Minibinder variants against a Bacillaceae RNA polymerase sigma factor

Target, RNA polymerase sigma factor from Bacillaceae (possibly one domain of it): MGEGEGYVSVLNRQDTMDDVFLEVLINQYYEALVNVSYTYVKNWSTAEDIVQDVFIKILNSYHLFENRSSIKTWLYKITMNKSKDYLRKTYFKRVVIMGVIDRLITDRTPEDNIIQKSMDKELAECIFILPIKYREVIILFYYEDLSLTEMGELLGENVSTLKSRLQRARRRLKEVLSSRGITYESI
Starting binder, 64 residues: MTFDEKVKKLAKEYNVDEKKMEKLLKLLNKARKKMYEANGGTVPPTFRSGAKLRKAVRKILGIE

Sigma factors direct RNA polymerase to promoters. The site on this one is mostly helical and mixes greasy and aromatic residues (I26, Y30, W44, F55, L123, F128, Y142, Y143) with acidic ones (D19, E23, E31, E48, D120). The binder has three helices. Helix 2 lies along the target's I26, Y30, E48, Q52 and F55, with L24, L27 and L28 facing the greasy patches and K30 and R32 pairing with E23 and E48. A loop then carries V43 to S49 past the target's W44, with F47 set among A124, F128 and Y143. Helix 3 covers the target from D120 to Y184.

Each effect below comes from comparing modelled interfaces, so structures and outcomes alike are computed, not measured. Each variant is compared with the reference, the best design up to that point.

The first variant carries R48S, in the loop before helix 3. In the starting design, R48 forms a salt bridge with the target's E31 and lies against it. The mutation is predicted to improve binding, and S48 becomes part of the reference. The serine side chain hydrogen-bonds to the target's E31 and N35, its backbone also bonds to N35, and the residue now touches W44. Nearby, T46 gains contact with K121. A short polar side chain probably suits this mixed polar spot better than a long charged one, even though a salt bridge is given up.

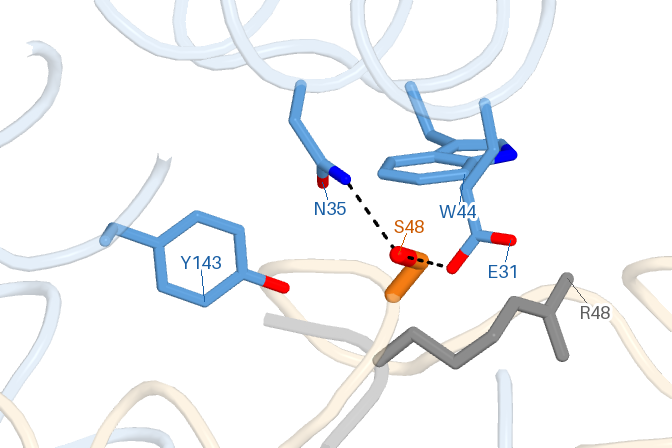
R48S in close-up, old side chain gray and new one orange, with the target's E31, N35, W44 and Y143 in blue. In every panel, a dashed line is a polar contact in that particular model; only those that persist from model to model count as bonds in the text.

The next variant changes two residues of helix 2, L28V and A31D. L28 is in contact with the target's I26, Y30, Q52 and F55, while A31 sits against Y30. Predicted affinity is about the same, so the reference stays as it was. V28 keeps only Y30, as expected of a shorter side chain, while D31 touches both I26 and Y30. Any cost of the trimmed leucine may be offset elsewhere, but the pair cannot be separated.

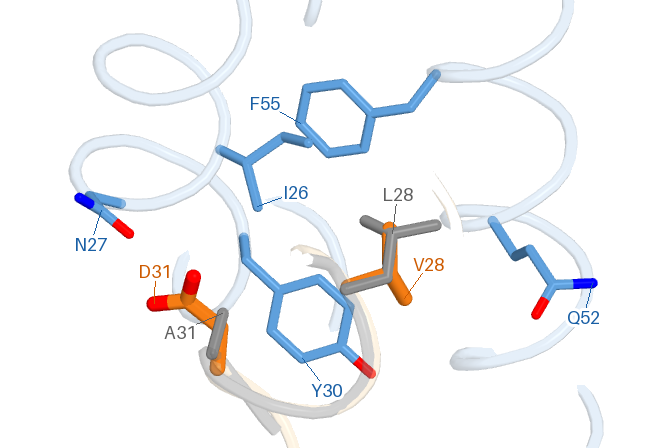
L28V and A31D in close-up, with the target's I26, N27, Y30, Q52 and F55.

T46A returns to the loop, where T46 rests against the target's K121 and A124. The calculation sees almost no difference, and the reference keeps its threonine. A46 only grazes its surroundings, among them Y38, D120, K121 and A124. The threonine's own contacts therefore seem to contribute little, and a small, uncharged residue appears to be enough here.

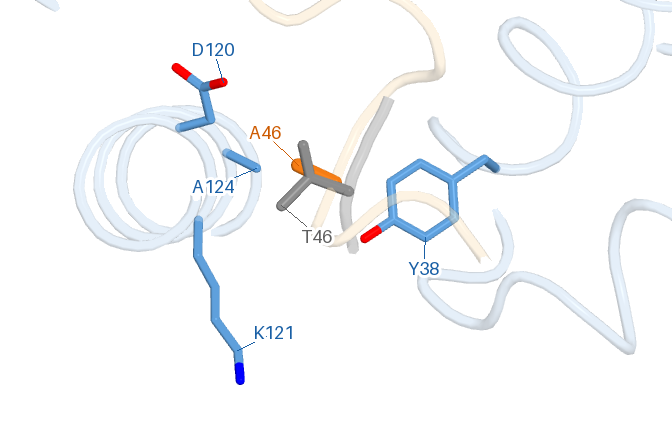
T46A in close-up, with the target's Y38, D120, K121 and A124.

L27Q and E64Y come together. L27, on helix 2, touches the target's E23 and I26; E64, at the very end of the chain, merely brushes K174. The variant is expected to be neutral and is not carried forward. Q27 holds on to both E23 and I26, and Y64 settles against nothing on the target. Glutamine is close to leucine in size, which may be why it can stand in here.

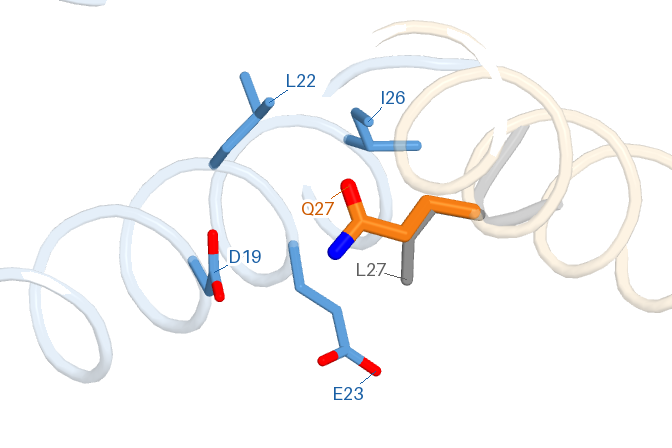
L27Q in close-up, with the target's D19, L22, E23 and I26.

Y36H and P44K are also made as a pair. Y36, on helix 2, hydrogen-bonds to the target's E48, and P44, in the loop, lies against W44. Together they are predicted to impair binding, and the reference is unchanged. H36 keeps the bond to E48, but K44 leaves W44 and comes only marginally near E111. V43 loses W44 as well, and F47 loses Y38. Swapping a nonpolar residue for a charged one beside a tryptophan is a plausible cause, though the pairing leaves the blame unassigned.

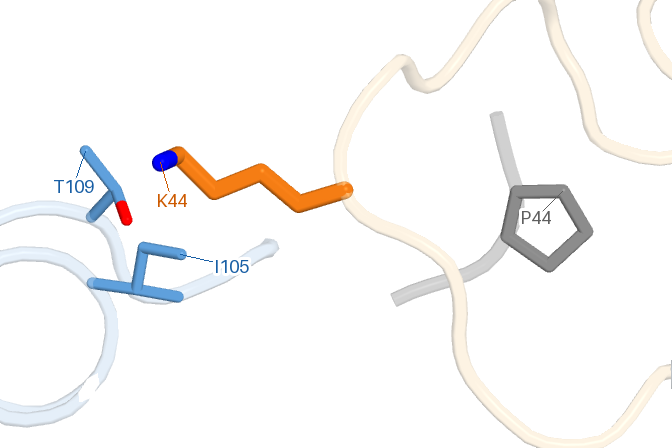
P44K in close-up, the old binder laid onto the new pose, with the target's I105 and T109.

S49N sits one residue beyond S48. S49 meets the target through its backbone, which hydrogen-bonds to Y143. Predicted affinity hardly moves, and the serine stays in the reference. N49 makes the same backbone bond. Since the contact does not involve the side chain, its identity probably matters little.

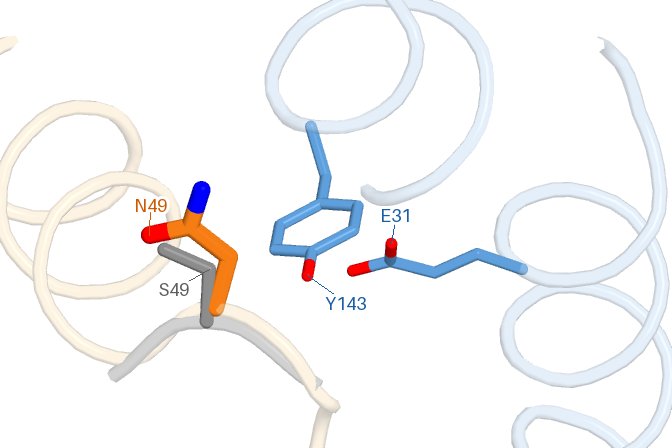
S49N in close-up, with the target's E31 and Y143.

L53A trims a residue on helix 3. L53 fits against the target's D120, L123, A124 and Y143. The mutation is disfavored by the calculation, so L53 remains. A53 reaches only A124, and the loop shifts too: F47 loses N35 and Y38, and T46 trades K121 for W44. Alanine is probably too small to fill the space the leucine occupies.

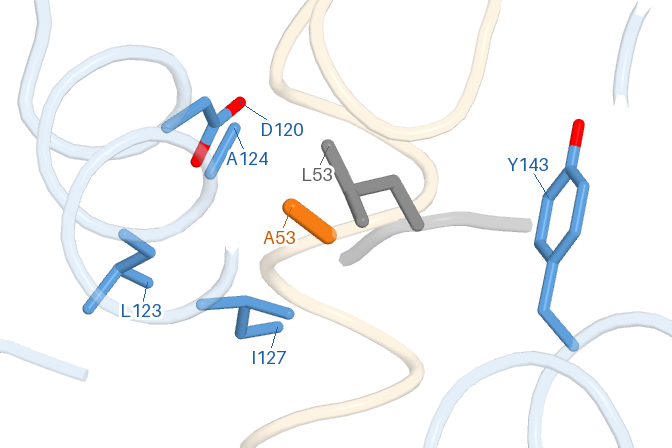
L53A in close-up, with the target's D120, L123, A124, I127 and Y143.

R54F is the neighboring change on helix 3. R54 forms a salt bridge with the target's D120 and also touches I187. This mutation is predicted to destabilize the complex, and the reference keeps its arginine. F54 gains M119 and L123 and still touches D120 and I187, but the charge pairing is gone, and S48 loses its bonds to N35. The likely reading is that extra greasy contact does not make up for losing a positive charge beside an acid.

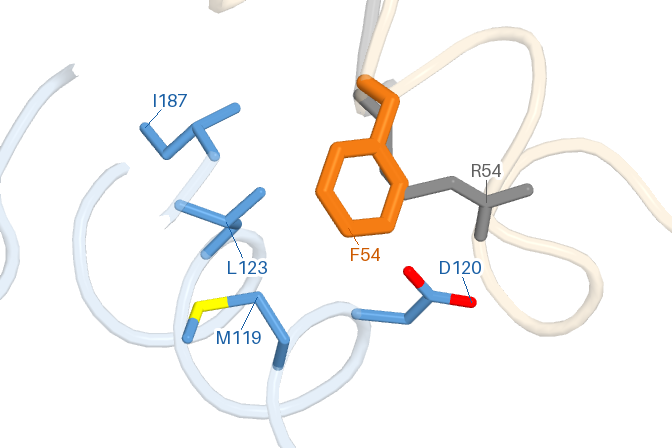
R54F in close-up, with the target's M119, D120, L123 and I187.

L27M revisits helix 2, where L27 still touches the target's E23 and I26. No real change in binding is predicted, and leucine stays. M27 reaches further, adding D19 and L22, while the binder's K23 loses its contact with D19. The longer, flexible side chain finds more surface, but that gain may be cancelled by the loss next door.

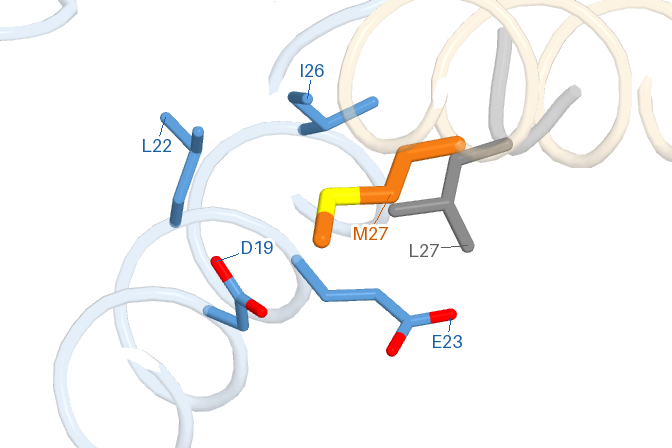
L27M in close-up, with the target's D19, L22, E23 and I26.

N15Q and L28K are combined next. N15, in the loop after helix 1, has no settled contact with the target; L28 again covers I26, Y30, Q52 and F55. The calculation rates the variant level with the reference, which is kept. Q15 is as idle as N15 was. K28 gives up I26 and F55 but stays on Y30 and Q52 and hydrogen-bonds to Q52, while the binder's K6 loses its own bond to Q52. Lysine's long chain and polar end may partly replace what the leucine offered.

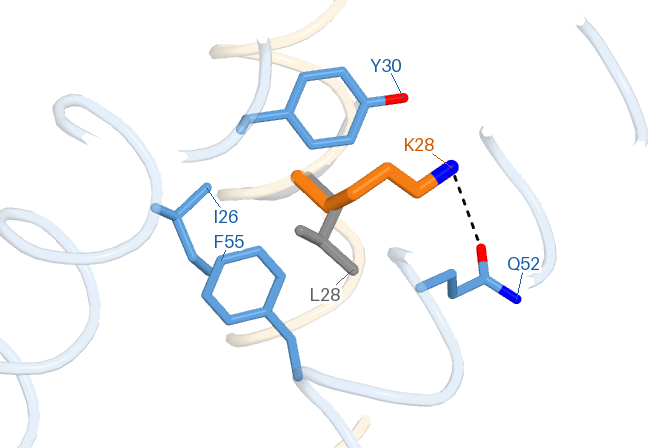
L28K in close-up, with the target's I26, Y30, Q52 and F55.

I60V is a small trim on helix 3. I60 sits among the target's I138, Y142, R170 and L173. The effect on predicted affinity is negligible, and isoleucine remains. V60 loses only I138. Valine is nearly the same shape and just as greasy, which probably explains the tolerance.

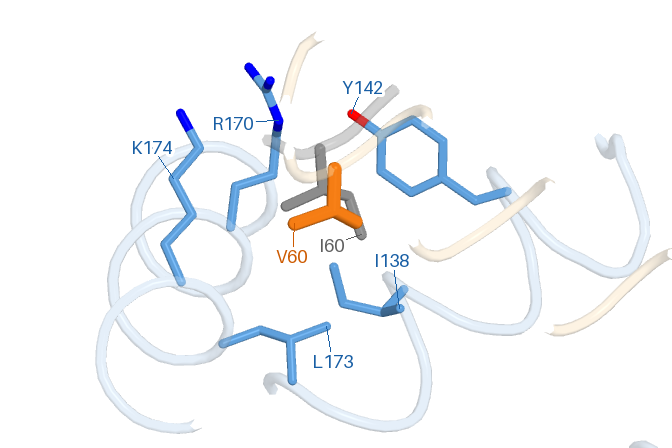
I60V in close-up, with the target's I138, Y142, R170, L173 and K174.

K20E and M35I both fall on helix 2. K20 lies at the margin, just grazing the target's L59; M35 is well inside, against Y30, E31 and W44. The pair is expected to help, and E20 and I35 both enter the reference. Yet the direct contacts barely explain it: E20 grazes L59 as before, and I35 touches the same three residues as M35. Elsewhere, S48 gains a hydrogen bond to Y143 and I63 gains contact with R170. A stiffer side chain at 35 may help, but neither mutation was tested alone.

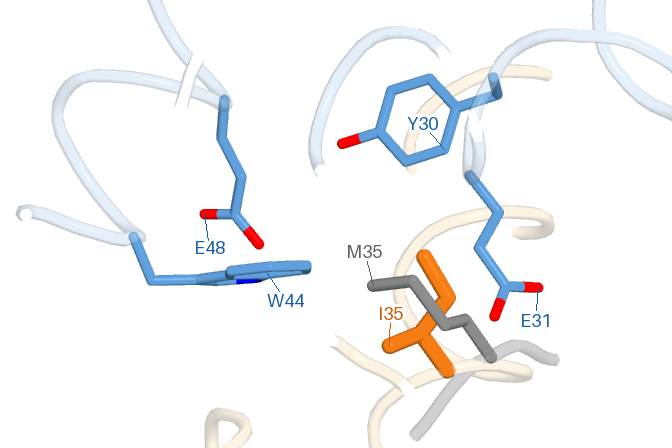
M35I in close-up, with the target's Y30, E31, W44 and E48.

K30R and K52S are paired next. K30, on helix 2, forms a salt bridge with the target's E23. K52, on helix 3, lies against Y143, and its side chain hydrogen-bonds to that residue's backbone. Binding is predicted to be much the same, and both lysines stay. R30 preserves the salt bridge, as its like charge would suggest. S52 still touches Y143 but loses the bond, and S48 loses its bond to Y143 too, with no clear penalty for the pair.

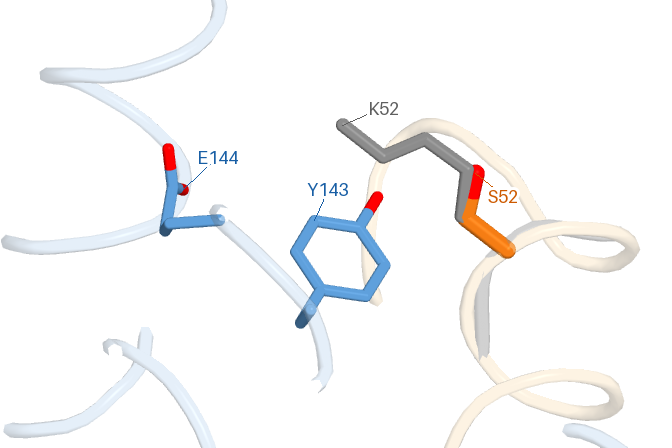
K52S in close-up, with the target's Y143 and E144.

R58K and I63L change the far end of the binder. R58, on helix 3, lies against the target's Y184 and I187; its side chain bonds to the backbone of both and to the Y184 side chain. I63, near the chain's end, touches Y142 and R170, and its backbone bonds to K174. The variant comes out about equal to the reference, which is retained. K58 keeps both neighbors but only the bond to the I187 backbone, and L63 keeps only Y142. Both swaps preserve the general character of the side chain, which may be why the lost contacts cost so little.

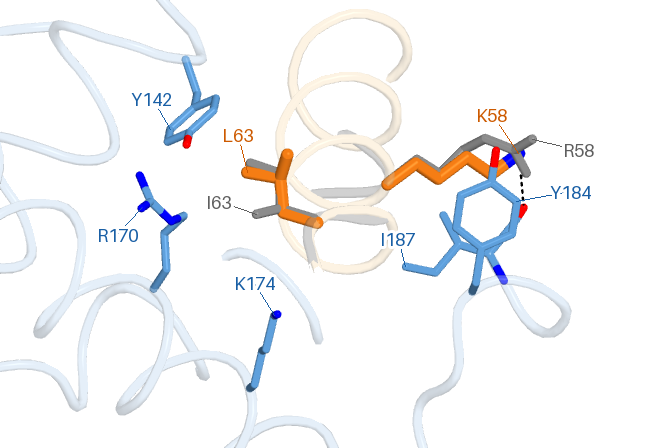
R58K and I63L in close-up, with the target's Y142, R170, K174, Y184 and I187.

T46D goes back to the loop position where T46 touches the target's K121 and A124. Predicted affinity is far lower, and threonine stays. D46 finds no lasting contact, and the damage spreads: V16 loses L59, V43 loses W44 and F47 loses N35. Because T46A also gave up most of its contact at little cost, the likelier culprit is the negative charge, perhaps aggravated by the nearby D120.

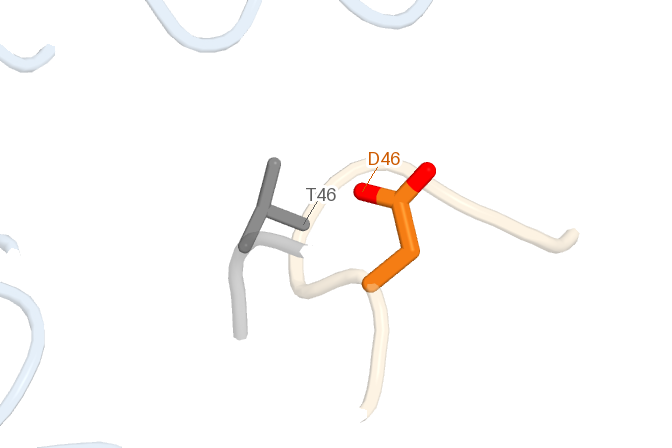
T46D in close-up, the old binder laid onto the new pose, with no target residue close enough to be drawn.

The best design overall therefore carries R48S, K20E and M35I. Its predicted affinity is far higher than that of the starting binder, and its interface is modelled with confidence, though whether it binds in reality is unknown.

Final binder: MTFDEKVKKLAKEYNVDEKEMEKLLKLLNKARKKIYEANGGTVPPTFSSGAKLRKAVRKILGIE

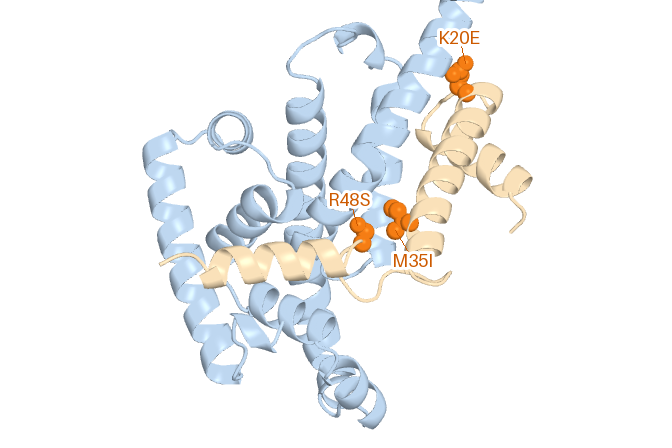
The whole final complex, target pale blue and binder pale orange, with the side chains that differ from the start, at positions 20, 35 and 48, as orange spheres.

For this target, the predictions favor a binder with a greasy face on helix 2, a compact loop and a helix 3 that combines greasy and positive side chains. In the loop, position 48 favors a small polar residue that can bond to the target's E31 and N35. Position 46 accepts threonine or alanine, but a negative charge there should be avoided. F47 touches more of the target than any other binder residue, though it was never varied, so only its contacts speak for it. On helix 3, position 53 needs the bulk of leucine to cover D120 and L123, and position 54 needs a positive charge to pair with D120; neither alanine at 53 nor phenylalanine at 54 is a good substitute. Position 60 needs a branched greasy side chain, and valine serves about as well as isoleucine.

Helix 2 is more forgiving. Position 27 takes leucine, methionine or, in a paired test, glutamine, and position 28 tolerated valine and lysine, also in pairs. A positive charge at 30 suits E23, whether from lysine or arginine. Isoleucine at 35 together with glutamate at 20 is favored, with the credit unshared. Y36H with P44K is best avoided as a pair; keeping a nonpolar residue at 44 beside W44 is the cautious reading.